Interviewer: The starting design is an 84-residue minibinder against a bacterial 4Fe-4S dicluster domain-containing protein.

Target: MPQHIGVDHSLCTGCRECEVVCSLRHFGECNPDRSAIRVLRKESEGLAVPLPLVCQHCDQPACLEACPVEALSRSPETGRLTVDGSVCTGCGSCAEACPAGCLFMDGKDDIILCCDLCRGETWCVTLCHSGCLTLSDGLAETGEVRVQRLADIREAEFQRAVSAASGGK

Starting binder: PSPDEAMRMLAEALRPGSFRERFRRMMERLAAVEEKMESGEMSEEDAREERRRINEKHREDMRERRRIMRTFIRENMPEVRRHQ

Computed backbone of the complex, before any changes:
């Protein structure tokens, strides 16, 4: 799976425009709760800095094995993870199985959202003013390595926020 | 207009390079403050105040960008619902 959305969280400003354009592209709505990319933040997840999470399209996705109704599969043409919304029940087992939680429940329908790269248009990358999001052909790393890195960052930034709240110790 | 055409128009209206350049400049200014503090040219208190001013300008830039985006969507994509 050669293409994915690369994340350099050190550049993220927390503007959440990526969530708006993702929901606009896929649902015709400016609604962050309908986005396949989500920016985790201090006010909602207790992180010290914002962290955008988006599916990294693992070679052996734990989320696929976790789905009790087999709504997730890999596209034979692209190798990317896909969700069959007519089968999906929105239970969230796939998000729990993902090390970083890069799958998200839709705010209106009982389905899980997974990034499909907008068939190459990647609006979230185009409008990212800081350069945090990029379209990458990462040949050196699997999606599993990338998602684990995001999971590690999420935990580290949570712990940093906890330390700051308790007086920096 | 199709969703893809609307997005291209929005990208042009926001001029990503202009806001990207403002962000780059902000990062350079913050680095300069750190260098001056490490060299002793700037006190910790003065550095804290300068960082505050730089960050405030950035927040203003982001508010401007959000206003441009909202205005564009309202004027050019009237059927889009907004969930604020």
């Amino acid at each position: 799976m050669p293409q994915h959305i690369g994340v350099d969280h050190s550049l993220c400003t927390g503007c959440r425009e990526c969530e708006v354009v993702c929901s606009l592209r896929h649902f015709g709505e400016c609604n962050p709760d309908r986005s396949a990319i989500r920016v985790l933040r201090k006010e909602s997840e207790g992180l010290a800095v914002p962290l955008p999470l988006v599916c990294q399209h693992c070679d052996q996705p734990a989320c696929l094995e976790a789905c009790p109704v087999e709504a997730l599969s890999r596209s034979p043409e692209t190798g990317r993870l896909t969700v069959d919304g007519s089968v999906c029940t929105g239970c969230g087992s796939c998000a729990e199985a993902c090390p970083a939680g890069c799958l998200f429940m839709d705010g209106k329908d009982d389905i899980i959202l997974c990034c499909d790269l907008c068939r190459g248009e990647t609006w979230c990358v185009t409008l990212c003013h800081s350069g945090c999001l990029t379209l990458s052909d990462g040949l050196a790393e699997t999606g599993e390595v990338r998602v684990q890195r995001l999971a590690d960052i999420r935990e580290a930034e949570f712990q940093r926020a906890v330390s700051a709240a308790s007086g920096g110790k | 207009p199709s969703p893809d055409e609307a997005m291209r128009m929005l990208a042009e209206a926001l001029r990503p390079g202009s806001f990207r350049e403002r962000f780059r400049r902000m990062m350079e200014r913050l680095a300069a403050v750190e260098e001056k503090m490490e060299s002793g040219e700037m006190s910790e208190e003065d550095a804290r105040e300068e960082r505050r001013r730089i960050n405030e300008k950035h927040r203003e830039d982001m508010r401007e960008r959000r206003r441009i985006m909202r205005t564009f969507i309202r004027e050019n994509m009237p059927e889009v619902r907004r969930h604020q």

How does it sit?

Designer: Its first helix lays Met7 against the target's Val21, Trp123 and Leu127, while Asp4 pairs with target Arg25. Phe23, on the second helix, covers a patch around target His129. On the third, Arg65 forms a salt bridge with target Glu17, and the tail runs past target Leu24 and Glu29. All structures and binding effects here are computed predictions, not measurements.

Interviewer: Each step alters the baseline, the best binder so far. Does Leu14→Phe make the association less stable?

Designer: Yes, it is predicted to, so leucine stays. Either side chain on the first helix only grazes target Leu127. The ring gains nothing, and binder His58 loses contact with target Thr13, so the cost may be indirect.

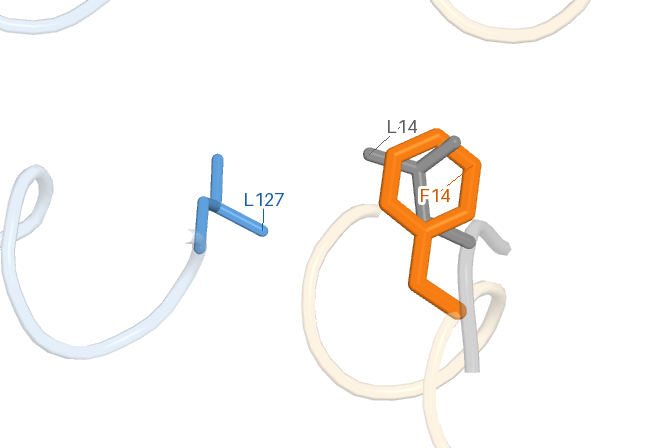
Leu14→Phe beside target Leu127, with the old side chain gray, the new one orange and the target blue. Throughout, dashed lines are the polar contacts of just the one model drawn; the description keeps to bonds found in a majority of the models.

Interviewer: Does binding rise after Phe23→Leu?

Designer: No, predicted binding falls. Phenylalanine spans the target's Leu11, Thr13, His129 and Ser130, whereas leucine reaches only Thr13 and Ser130. Binder Arg20 also leaves target His129. This patch seems to need the ring's breadth, and Phe23 stays.

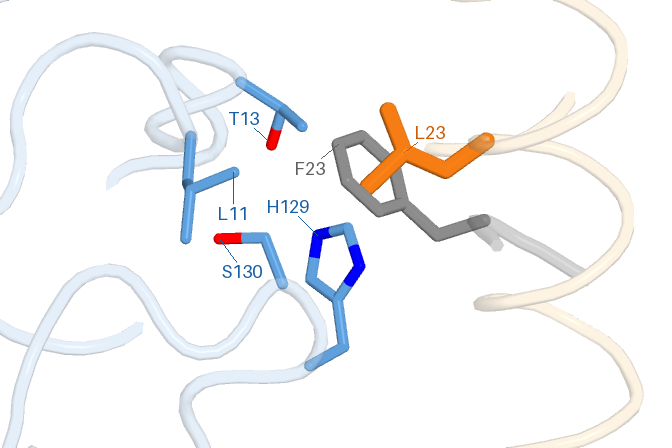
Phe23→Leu with target Leu11, Thr13, His129 and Ser130.

Interviewer: Should I worry about Ser18→Gly/Met69→Thr?

Designer: Yes, binding is predicted to worsen, and both are dropped. In the baseline, loop residue Ser18 has no lasting target contact, while Met69 on the third helix lies against target Glu17. The variant cannot be placed reliably. Glycine may loosen the loop, and threonine is shorter and less suited to helices, but their effects can't be separated.

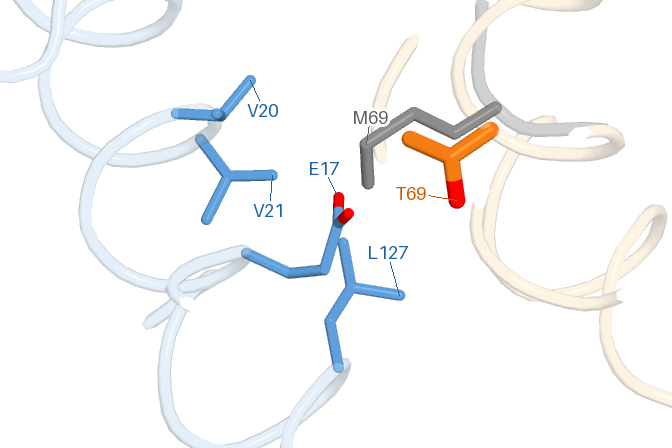
Met69→Thr with target Glu17, Val20, Val21 and Leu127.

Interviewer: Does Leu10→Asp/Phe19→Asn favor or disfavor binding?

Designer: It strongly disfavors predicted binding, so the baseline holds. Leu10 on the first helix rests on target Leu127, and Phe19 on the second skims target His129. With both made polar, no convincing arrangement emerges. A charge against leucine could be costly, as could weaker packing within the binder.

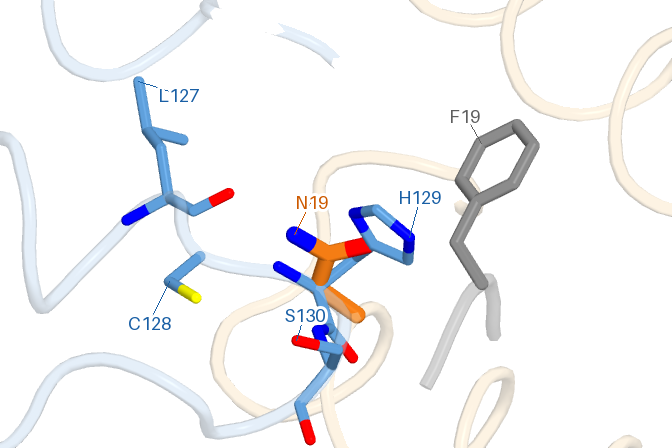
Phe19→Asn, overlaid on the earlier pose, with target Leu127, Cys128, His129 and Ser130.

Interviewer: What is expected of Arg65→Val relative to the baseline?

Designer: Binding is likely much impaired, and arginine stays. Besides pairing with target Glu17, it hydrogen-bonds to the backbone of target Leu127. Valine's side chain can do neither, which may be why the binder's position becomes uncertain.

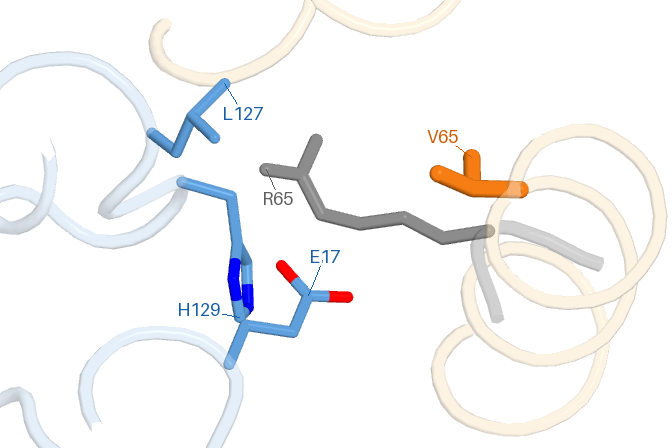
Arg65→Val, overlaid on the earlier pose, with target Glu17, Leu127 and His129.

Interviewer: Does Phe23→Glu make the association less stable?

Designer: Yes, the modelled association weakens, so it is discarded. Glutamate merely brushes target His129 and Ser130, while binder Arg20 and His58 lose their packing on target His129 and Thr13. Like leucine, it apparently cannot replace a flat aromatic surface.

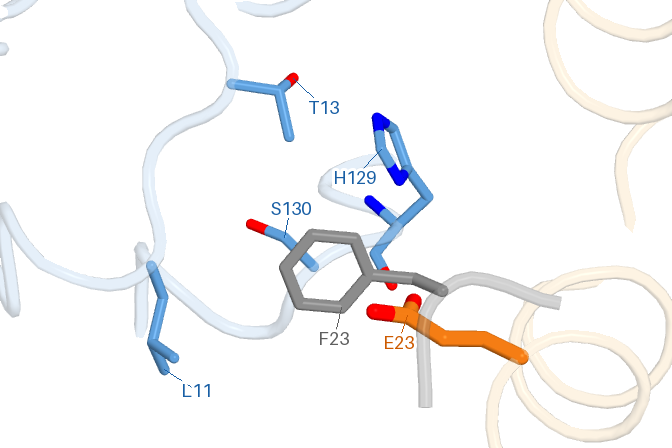
Phe23→Glu with target Leu11, Thr13, His129 and Ser130.

Interviewer: Does binding rise after Ile73→Glu?

Designer: No, predicted binding stays about level, and the baseline is unchanged. Both side chains reach target Cys30 from the third helix. Binder Arg20 gains hydrogen bonds to the target backbone at Val125 and Thr126, and binder Met69 meets target Val20, without net benefit.

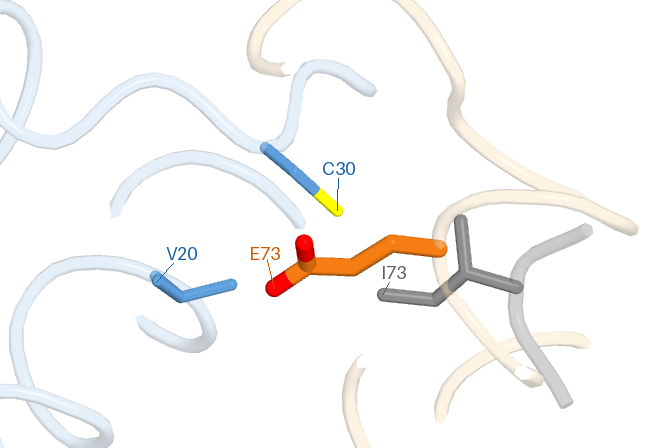
Ile73→Glu with target Val20 and Cys30, the old binder overlaid on the new pose.

Interviewer: Should I worry about Pro16→Ala?

Designer: No, it is predicted to enhance binding, and it joins the baseline. Neither residue has a steady target contact, but binder Pro3 and Met7 now meet target Arg25, and Arg20 bonds to the backbone of target Val125. Alanine restores the backbone NH that proline lacks, perhaps letting the first helix settle better.

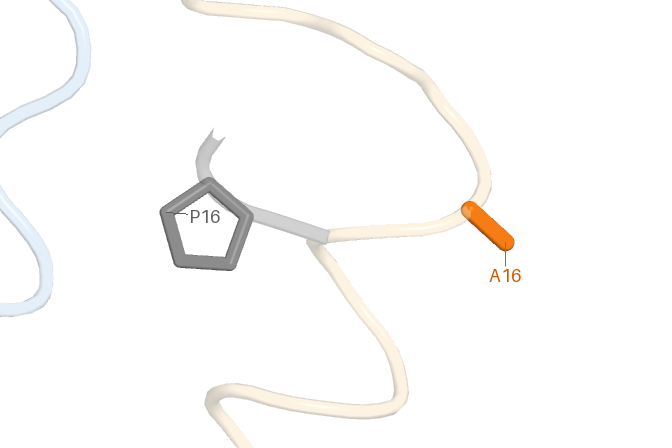
Pro16→Ala, the old binder overlaid on the new pose, with no target residue near enough to draw.

Interviewer: Does Pro3→Met favor or disfavor binding?

Designer: It favors binding in the prediction and is carried forward. Proline, early in the first helix, touches target Arg25. Methionine keeps that contact and adds target Leu24, although binder Met7 lets go of target Arg25. Its longer nonpolar reach probably helps.

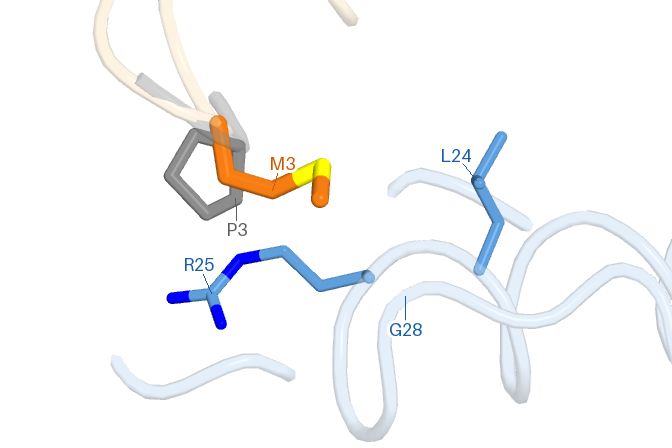
Pro3→Met with target Leu24, Arg25 and Gly28.

Interviewer: What is expected of Met7→Asp?

Designer: Predicted binding is far poorer, so methionine remains. In this baseline it nestles against target Val21, Leu24 and Trp123, whereas the variant has no dependable placement. A short, charged side chain would presumably shed water at this hydrophobic patch and get little back.

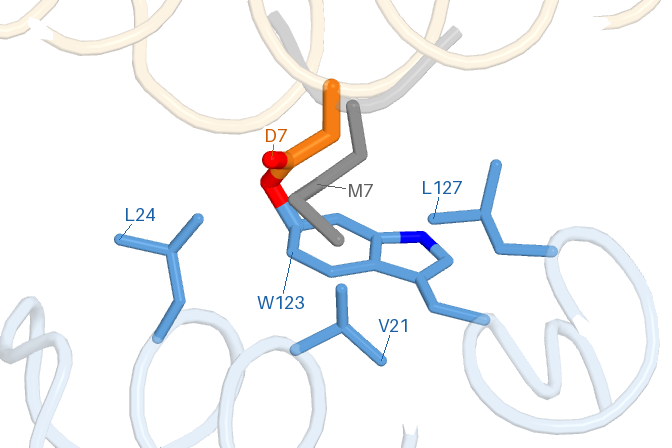
Met7→Asp with target Val21, Leu24, Trp123 and Leu127.

Interviewer: Does Asn55→Arg/Arg82→Phe make the association less stable?

Designer: No, it is predicted to become more stable, and both enter the baseline. Position 55, on the third helix, makes no steady contact either way. In the tail, Phe82 settles against target Cys30, where Arg82 had no regular partner. Binder Arg81 and His83 gain backbone hydrogen bonds to that cysteine's backbone, and His83 meets target Asn31. Anchoring the tail is a plausible explanation, but neither substitution is tested alone.

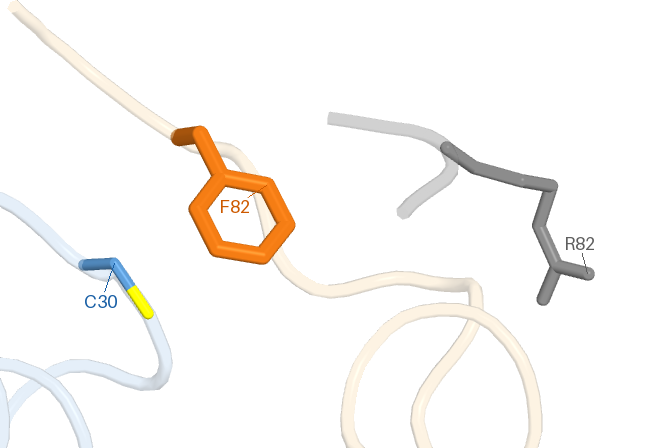
Arg82→Phe with target Cys30, the old binder overlaid on the new pose.

Interviewer: Does binding rise after Arg65→Glu?

Designer: No, computed binding falls sharply, and the baseline stands. The salt bridge gives way to a negative charge beside target Glu17, and the bond to target Leu127 disappears. Despite a new hydrogen bond to target His129, the binder shifts, with Met3 leaving target Leu24 and Arg25. Repulsion probably compounds the loss of arginine.

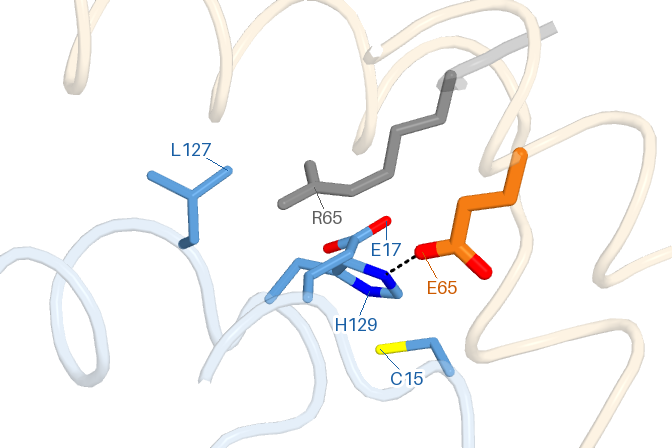
Arg65→Glu with target Cys15, Glu17, Leu127 and His129.

Interviewer: Should I worry about Arg65→Ser?

Designer: Yes, binding is predicted to worsen greatly, so it isn't kept. Serine hydrogen-bonds to target Glu17 but misses target Leu127, and a new salt bridge from binder Arg8 to target Glu121 doesn't compensate. Polarity alone seems insufficient here.

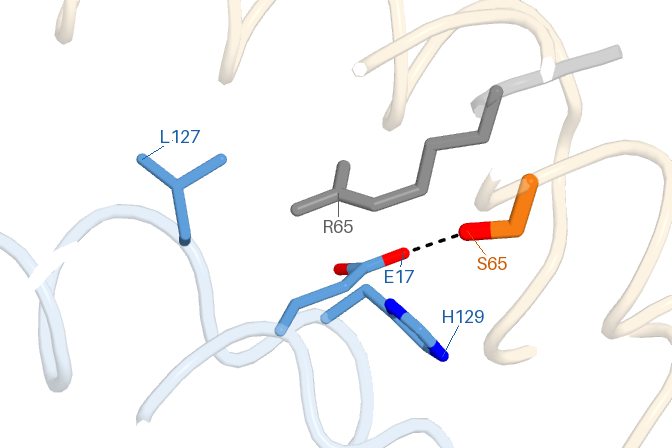
Arg65→Ser with target Glu17, Leu127 and His129.

Interviewer: Does Arg65→Gln/Arg66→Lys favor or disfavor binding?

Designer: It heavily disfavors modelled binding, and neither is retained. Glutamine engages target His129 instead of Glu17 and Leu127, while binder position 66 hardly reaches target Glu17 with either residue. The lost salt bridge fits the other results at 65, though lysine may contribute.

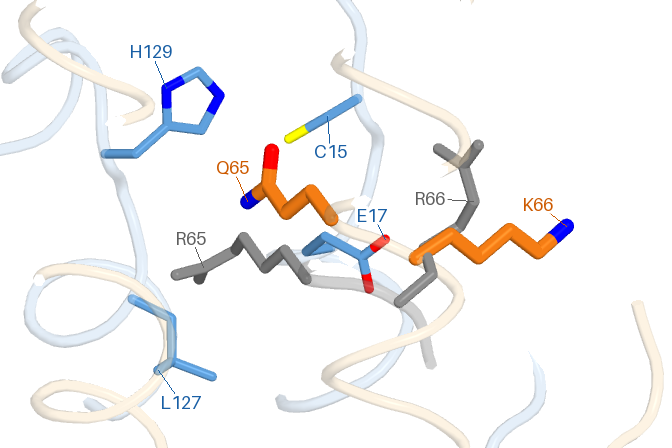
Arg65→Gln/Arg66→Lys with target Cys15, Glu17, Leu127 and His129.

Interviewer: What is expected of Leu14→Trp/Met62→Thr?

Designer: Binding is likely comparable, so the baseline stays. Tryptophan presses against target Glu17 and Leu127, but threonine gives up methionine's contact from the third helix to target His129. Binder Arg65 also loses its bond to target Leu127, and Met7 its contact with target Val21. Gains and losses may cancel.

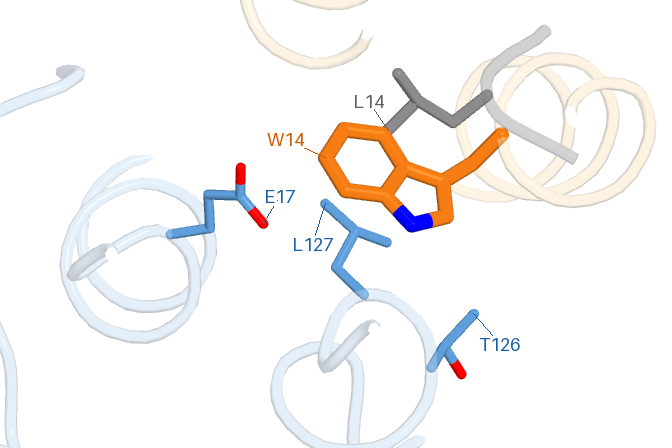
Leu14→Trp with target Glu17, Thr126 and Leu127.

Interviewer: Does Arg15→Leu/His83→Ile make the association less stable?

Designer: Yes, predicted stability drops, and both are set aside. On the first helix, Leu15 loses arginine's faint touch on target Thr126. Ile83 keeps the contacts with target Cys30 and Asn31 but loses histidine's hydrogen bond to target Glu29. Binder Asp4 also stops bonding to target Trp123. Either substitution could be responsible.

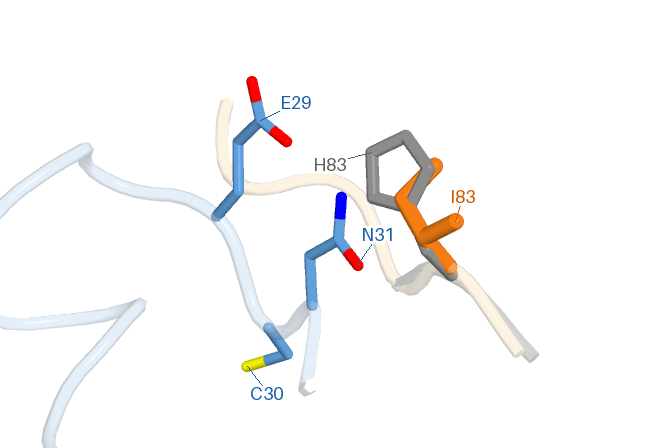
His83→Ile with target Glu29, Cys30 and Asn31.

Interviewer: Does binding rise after His83→Trp?

Designer: No, it is predicted to stay about flat, and histidine remains. Tryptophan also forfeits the bond to target Glu29, but holds target Cys30 and Asn31 and extends to Pro32. Either that bond matters little or the extra packing offsets it.

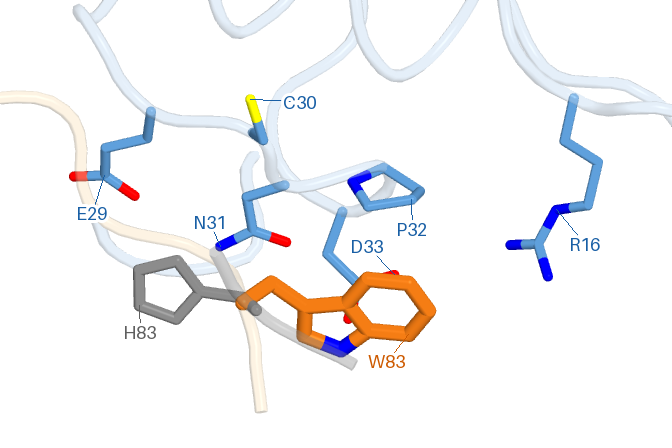
His83→Trp with target Arg16, Glu29, Cys30, Asn31, Pro32 and Asp33.

Interviewer: Where does that leave the design?

Designer: The best carries Pro3→Met/Pro16→Ala/Asn55→Arg/Arg82→Phe. It is predicted to bind far better than the start, with a confidently modelled interface.

Final binder: PSMDEAMRMLAEALRAGSFRERFRRMMERLAAVEEKMESGEMSEEDAREERRRIREKHREDMRERRRIMRTFIRENMPEVRFHQ

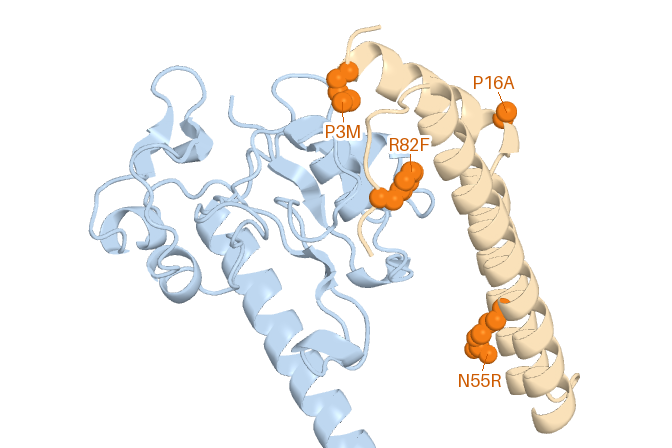
The final complex, with the target pale blue, the binder pale orange and the substituted side chains as orange spheres.

Interviewer: What does this target want from a binder?

Designer: The predictions favor arginine at binder position 65, long and positive enough to pair with target Glu17. They favor hydrophobic Met7 against target Val21, Leu24 and Trp123, and aromatic Phe23 across target Thr13, His129 and Ser130. Methionine at 3 and alanine at 16 are preferred to proline. So is the Arg55 and Phe82 pair to its predecessors, with the tail's backbone bonded to target Cys30.

Glutamate at 73 and tryptophan at 83 appear tolerated. The predictions argue against replacing Arg65, trading away the ring at 23, making 10 and 19 polar together, or putting an acidic side chain at 7, 23 or 65.